Biochemist: The target is an HTH hxlR-type domain-containing protein from Bacteroidota.

Target sequence: MKNAKQFRSTCPLARGLDILGDKWTLLILRDIHAFGKTTYKELSQMPEKIATNTLADRLEKLTSIGLLTKTRSTKNKLVFHYHCTEKAEDLVPMIESFSKWSLKYLCEESEHADFEQVMEPVNQH

Starting minibinder: SSPKFQKLYKEARDAYKEVQKEVKEKGEPSEEAAKNLFKAFIKLAEELKDSKSLQEKLLQAFIKFALTNPDLWSYARELRKFIASQ

A model of the two together, with the target as the first chain:
Amino acid sequence: MKNAKQFRSTCPLARGLDILGDKWTLLILRDIHAFGKTTYKELSQMPEKIATNTLADRLEKLTSIGLLTKTRSTKNKLVFHYHCTEKAEDLVPMIESFSKWSLKYLCEESEHADFEQVMEPVNQH
Amino acid sequence: SSPKFQKLYKEARDAYKEVQKEVKEKGEPSEEAAKNLFKAFIKLAEELKDSKSLQEKLLQAFIKFALTNPDLWSYARELRKFIASQ
């Protein structure tokens, strides 16, 4: 990325893939945008189980290309908060459409979350 | 557990059943069904206002429902904001 070197071609789809076309970038954007995660620790706990060095490298890349901001926490100086920029927020409709396509073709009804199982930690026995 | 909590819990379950029914029948929930589930979770969050730990567990539960329901993503953000304002 450092060098703007660049993009494999002038095709906009290909350029999007050069930035977004790994297993983790859209999931990181999902977790920050949709689920409100801001810290490395929170992001490391995604259910898809991203490796620590991969997460660190991806956050650095996404920050350097302007999809995320990185700011130091005022409450704990060892912690950084990541947020989507306006450039990343413009990707959200595409991420949502992609997820709906996957839901339609790649997911079974039995894979949807069971209410009682999910709510058990909240239910006061 | 409190009777009020159990009533709100049942309301959330019923709202989730409606979301799942519409996903099965139409491929996605209506705006009304998604909003009703969100409102049910807001009421639960209000009932749990004295325990940040339980409010966080409630938020994580909603996020799990949102993992397979993209129409709930904006509501997951709104629920987080609501809990943070408490």

Structural biologist: All the structures and changes in binding we discuss are predictions, not measurements.

Biochemist: The first round makes the replacement L54F in the binder. Is weaker binding predicted than with the starting design?

Structural biologist: No, comparable binding is predicted. L54, in helix 3, rests against the target's Q124. The larger phenylalanine also reaches target residues V122 and H125, and the binder's L48 picks up H125. This extra contact at the end of the target chain brings no evident benefit, so the starting design remains our reference.

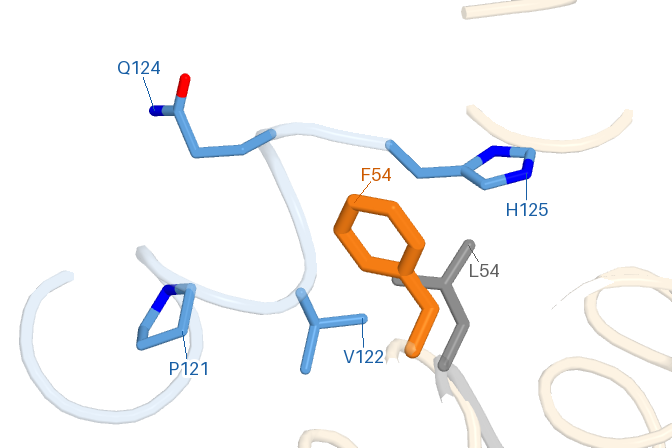
L54F is shown with the old side chain in gray, the new one in orange, and target residues P121, V122, Q124 and H125 in blue. These views use one predicted model apiece and draw its polar contacts as dashes; a bond that most other predictions lack is treated as absent in the text.

Biochemist: Would R13M, in helix 1, tighten or loosen the predicted grip on the target?

Structural biologist: Neither, likely. Arginine lies against the target's F115 and forms a salt bridge with E116. Methionine keeps the F115 contact, but the bridge goes, as does the hydrogen bond from the binder's Y9 to E116. Those polar links appear dispensable. The reference keeps R13.

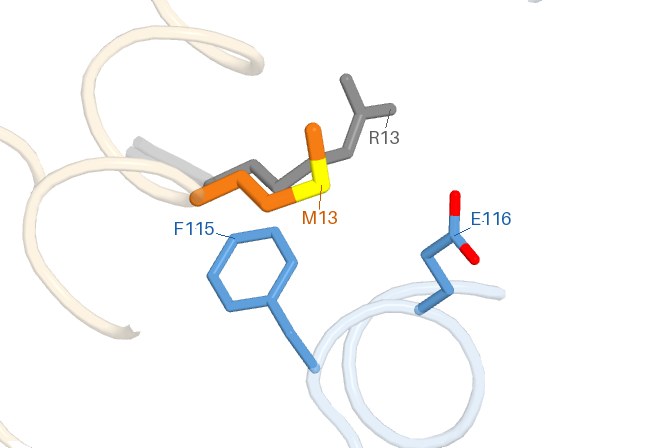
R13M is shown beside target residues F115 and E116.

Biochemist: In the computational model, does T68Q tighten or loosen the complex?

Structural biologist: It tightens the modelled complex. This helix 3 threonine only grazes the target's L103, E111 and H112. Glutamine settles against H112 and A113 and hydrogen-bonds to the backbone of E111 and A113. The binder's Y9 and V23 also gain contact with the target's E116 and L103, respectively. The longer side chain probably spans a gap that threonine leaves open. T68Q enters the reference.

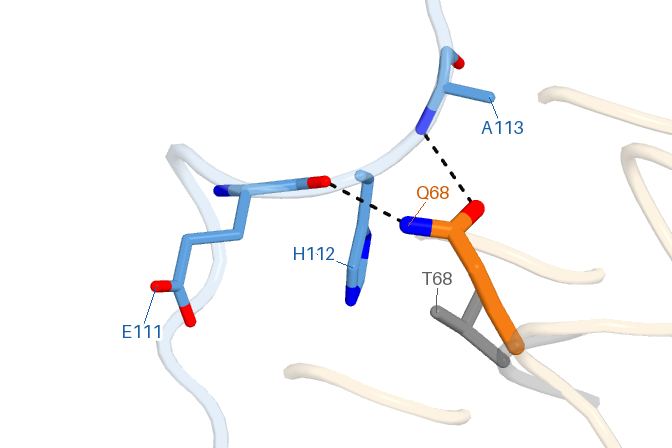
T68Q is shown with target residues E111, H112 and A113.

Biochemist: Is the S53E variant predicted to bind less well than this new reference?

Structural biologist: No, similar binding is expected. Neither serine nor glutamate at this helix 3 position keeps in contact with the target, so the added charge has no obvious partner there. S53 stays.

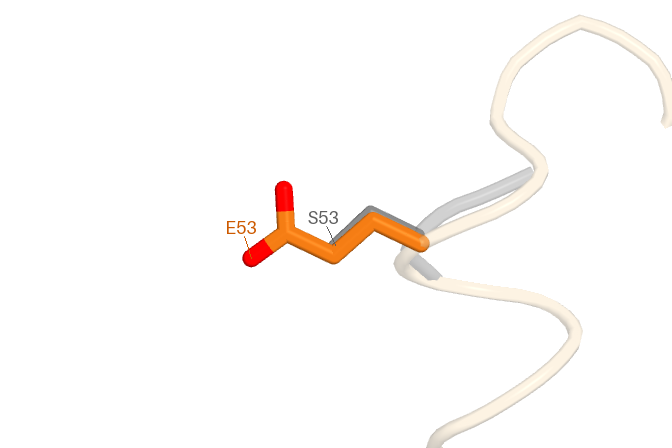
S53E is shown with no target residue near enough to draw.

Biochemist: Would A66G, in the same helix, tighten or loosen the modelled grip?

Structural biologist: Loosen it, by the prediction. Alanine and glycine both only brush the target's F35, but the binder's V23 loses the target's L103, and its Q68 no longer nestles against A113. Glycine favors helices much less than alanine does, so it may unsettle this part of the binder. We keep A66.

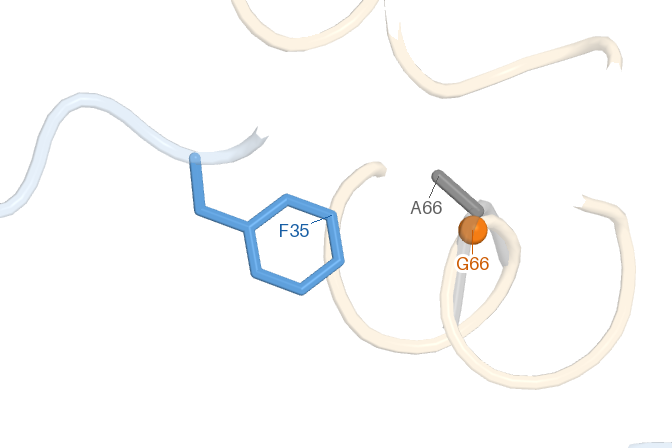
A66G is shown near the target's F35.

Biochemist: In the model, does P70M tighten or loosen the complex?

Structural biologist: It loosens the modelled complex greatly. P70, in helix 4, sits against the target's S99 and K100. Methionine also reaches E96, and the binder's Q20, R77 and R80 gain hydrogen bonds to the target backbone. However, the binder's D71 loses its salt bridge to K100, W73 loses S99, and V23 loses L103. Compact, rigid proline may set the start of this helix in a way methionine cannot. P70 stays.

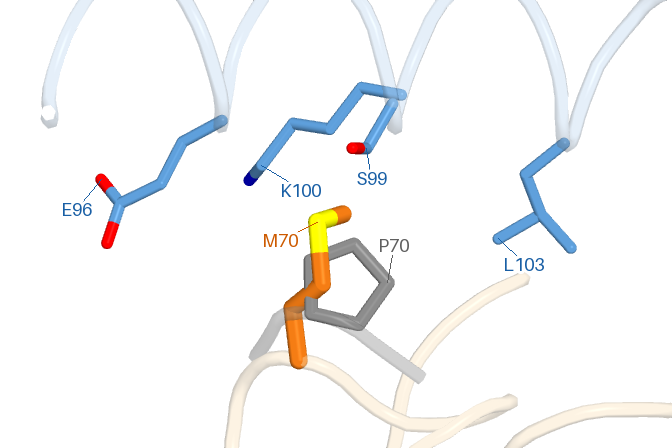
P70M is shown with target residues E96, S99, K100 and L103.

Biochemist: Would one expect I63Q to weaken binding relative to the reference?

Structural biologist: No, one would expect better binding. Both side chains lean from helix 3 onto the target's F35. The binder's R77 gains a hydrogen bond to the backbone of the target's H33, while R80 loses one to the backbone of F35. That exchange does not clearly explain the gain. I63Q joins T68Q in the reference.

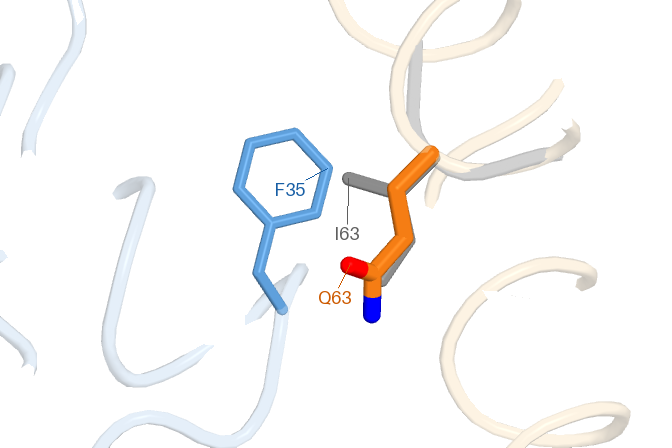
I63Q is shown beside the target's F35.

Biochemist: And would F65H tighten or loosen the computed grip?

Structural biologist: It is predicted to loosen it greatly. From helix 3, F65 contacts a nonpolar patch formed by the target's A113, F115, V118 and M119. Histidine retains only F115 and V118, and a new contact between the binder's F41 and F115 does not compensate. The smaller, more polar ring probably covers this patch poorly and is costlier to remove from water. We keep F65.

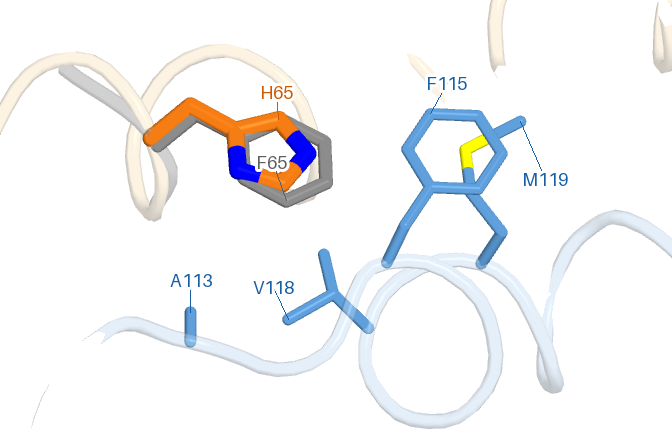
F65H is shown among target residues A113, F115, V118 and M119.

Biochemist: Does Q68I tighten or loosen the computed complex?

Structural biologist: Neither; the modelled complex is about as tight. Isoleucine gives up glutamine's hydrogen bonds to the backbone of the target's E111 and A113, yet still fits against H112 and A113. This suggests that filling the space matters more than those bonds, or that nonpolar contact makes up for them. Q68 stays.

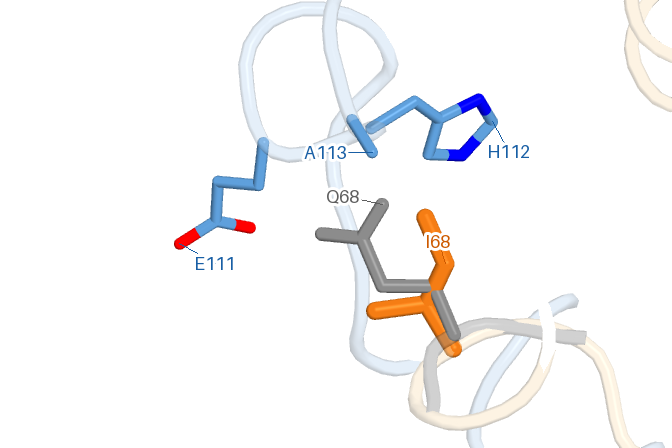
Q68I is shown with target residues E111, H112 and A113.

Biochemist: Is weaker binding predicted for R13K?

Structural biologist: No, comparable binding is expected. Lysine preserves the positive charge, the salt bridge to the target's E116 and the contact with F115. The binder's Y9 lets go of E116, while its F41 gains F115. Arginine, methionine and lysine all lay a long side chain against F115, which may be enough here. R13 remains.

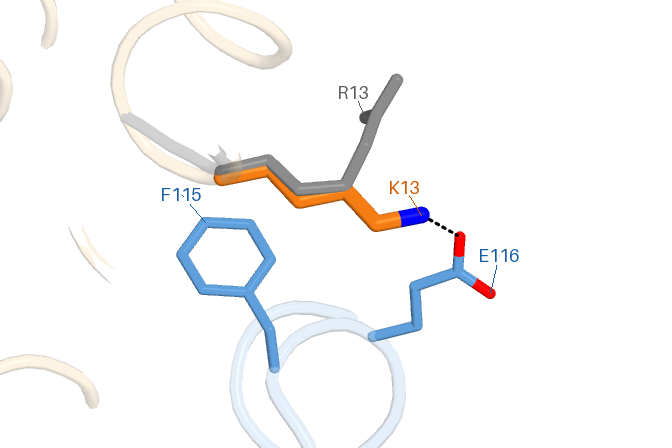
R13K is shown beside target residues F115 and E116.

Biochemist: Would L54A tighten or loosen the expected grip?

Structural biologist: Probably neither. In the current reference, L54 touches the target's terminal H125, and alanine does too. With both a larger and a smaller side chain making little difference, this position seems to contribute little. The leucine stays.

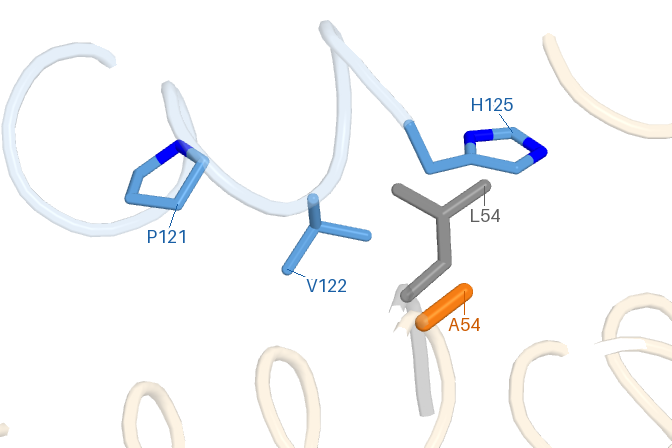
L54A is shown with target residues P121, V122 and H125.

Biochemist: In the computational model, does Y9E, in helix 1, tighten or loosen the complex?

Structural biologist: Neither; modelled binding is essentially unchanged. Tyrosine lies across the target's F115, E116, M119 and N123 and hydrogen-bonds to E116. Glutamate keeps F115 and M119 and hydrogen-bonds to N123, but puts its negative charge near that of E116. The binder also loses the F5 contact with N123, the F65 contact with M119 and a hydrogen bond from R77 to H33. The contacts do not explain why this is tolerated. We keep Y9.

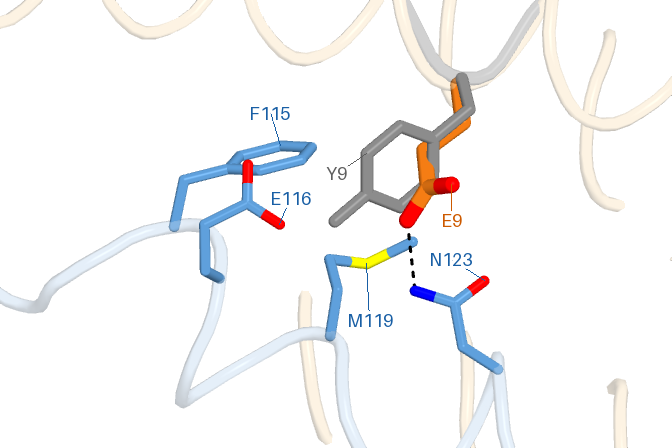
Y9E is shown with target residues F115, E116, M119 and N123.

Biochemist: Is the S1N variant predicted to bind less well?

Structural biologist: No, about the same binding is expected. Serine, at the binder's N terminus, hardly meets the target's H125, whereas asparagine hydrogen-bonds to its N123. A bond from a presumably mobile chain end, competing with water, may be worth little. S1 stays.

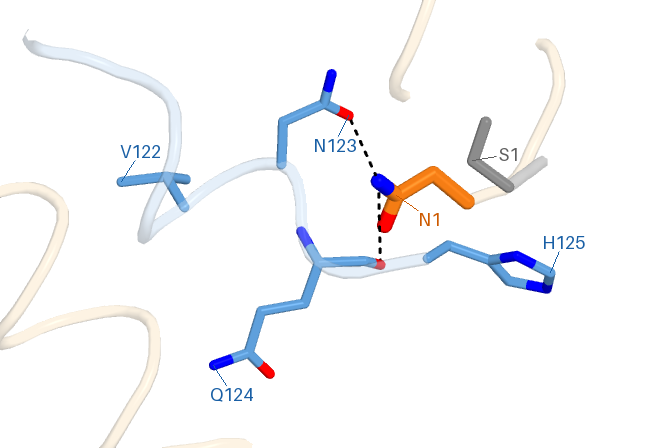
S1N is shown near target residues V122, N123, Q124 and H125.

Biochemist: Would R80L, in helix 4, tighten or loosen the modelled grip?

Structural biologist: Neither, according to the prediction. Arginine rests on G36 in a target loop, while leucine only skims F35 and G36. Giving up both reach and charge has little effect, which suggests a peripheral contact. The reference retains R80.

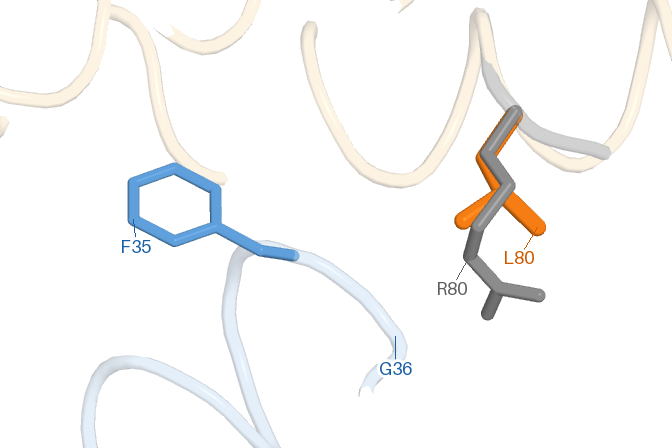
R80L is shown beside target residues F35 and G36.

Biochemist: Does K35E, in the binder's helix 2, tighten or loosen the modelled complex?

Structural biologist: Neither; it holds about as well in the model. Neither side chain has a lasting contact with the target. The charge reversal comes with loss of the salt bridge between the binder's E28 and the target's K100, so that bridge appears to matter little. K35 stays.

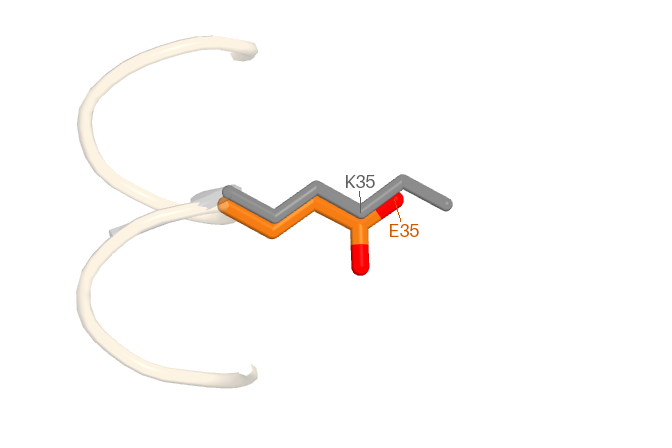
K35E is shown with no target residue close enough to include.

Biochemist: Would the N69F variant be expected to bind less well than the reference?

Structural biologist: No, better binding is predicted. In the loop between helices 3 and 4, asparagine scarcely reaches the target's L103. Phenylalanine lies against both L103 and H112, and the binder's Q20 now touches and hydrogen-bonds to H112, although its E28 loses the bridge to K100. The ring plausibly covers surface that a small polar side chain leaves exposed. N69F is carried forward with I63Q and T68Q.

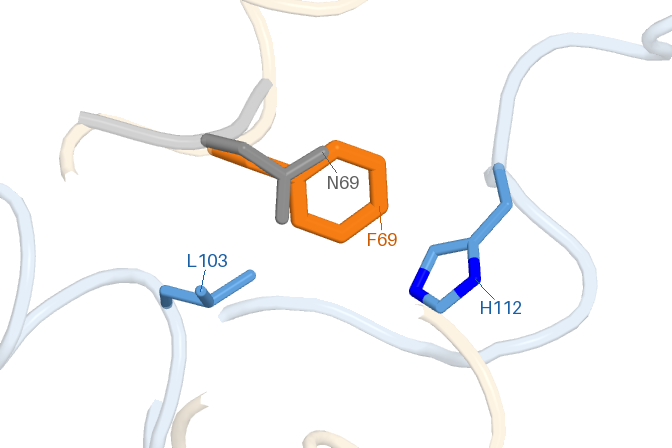
N69F is shown with target residues L103 and H112.

Biochemist: Would Y9L tighten or loosen the predicted grip?

Structural biologist: Neither, likely. Leucine holds on to the target's F115 and M119 but drops tyrosine's contacts with E116 and N123, including the hydrogen bond. The binder's L58 also loses M119. As with glutamate, the aromatic ring seems unnecessary here. Y9 stays.

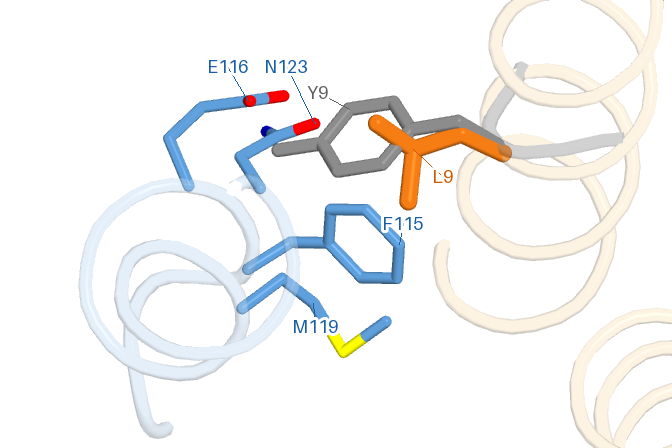
Y9L is shown with target residues F115, E116, M119 and N123.

Biochemist: In the model, does Y9I tighten or loosen the complex?

Structural biologist: Neither; computed binding is much the same. Isoleucine touches the target's F115 and N123 but not E116 or M119. The binder's K24 and L58 lose contact with the target's E109 and M119, respectively. Every residue tried at position 9 keeps F115, which may account for the tolerance. The reference is unchanged.

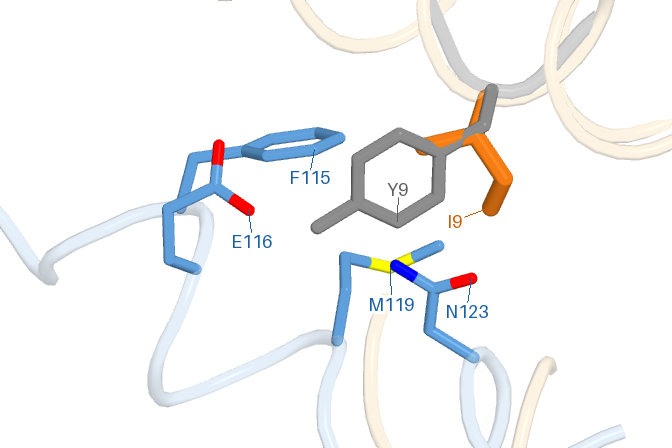
Y9I is shown beside target residues F115, E116, M119 and N123.

Biochemist: Is weaker binding expected with Y16I, further along helix 1?

Structural biologist: No, comparable binding is predicted. Isoleucine still meets the target's F115 but cannot make tyrosine's hydrogen bond to the A113 backbone. The binder's Q20 switches its hydrogen bond from the target's H112 to that backbone, perhaps compensating. Its V23 also gains H112, while Y9 lies less closely against E116. We keep Y16.

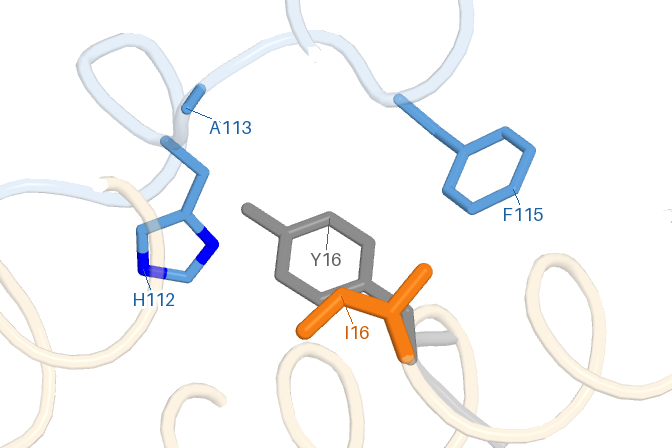
Y16I is shown with target residues H112, A113 and F115.

Biochemist: Which design comes out best overall?

Structural biologist: The one carrying I63Q+T68Q+N69F. It is predicted to bind far better than the start, and its interface is modelled with confidence.

Final sequence: SSPKFQKLYKEARDAYKEVQKEVKEKGEPSEEAAKNLFKAFIKLAEELKDSKSLQEKLLQAFQKFALQFPDLWSYARELRKFIASQ

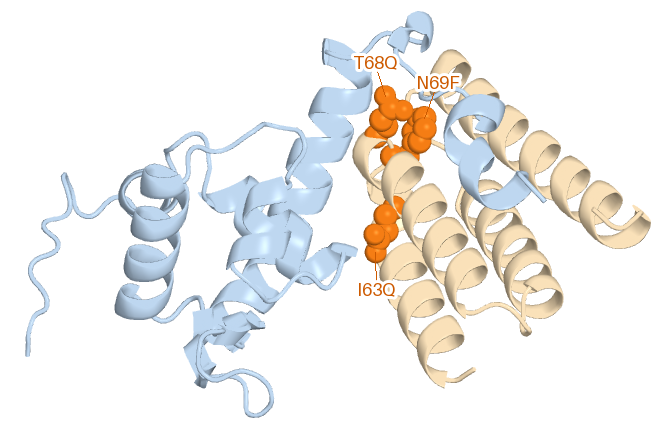
The whole final complex is shown with the target in pale blue, the binder in pale orange, and the side chains of I63Q+T68Q+N69F as orange spheres.

Biochemist: So what does this target want from a binder?

Structural biologist: The predictions favor a close fit along binder positions 63 to 70, where all the gains and losses in these rounds arise. They favor phenylalanine at 65 against the target's A113, F115, V118 and M119, and another at 69 against L103 and H112. Position 68 does well with a side chain that fits against the target's H112 and A113, either glutamine or isoleucine. At 63, beside the target's F35, glutamine is preferred to isoleucine; in the final model it also hydrogen-bonds to the F35 backbone.

Binder positions 9, 13 and 16 accept the alternatives tried, all of which keep contact with the target's F115. The binder's L67, W73 and R77 meet the target around R30 to F35, with W73 also reaching I95, E96 and S99, but no round tests them.

The predictions argue against histidine at 65 and methionine in place of P70 above all, and also against glycine in place of A66. They show no reward for extra contacts at the target's C-terminal end, or for the charge changes at binder positions 35 and 53, away from the interface.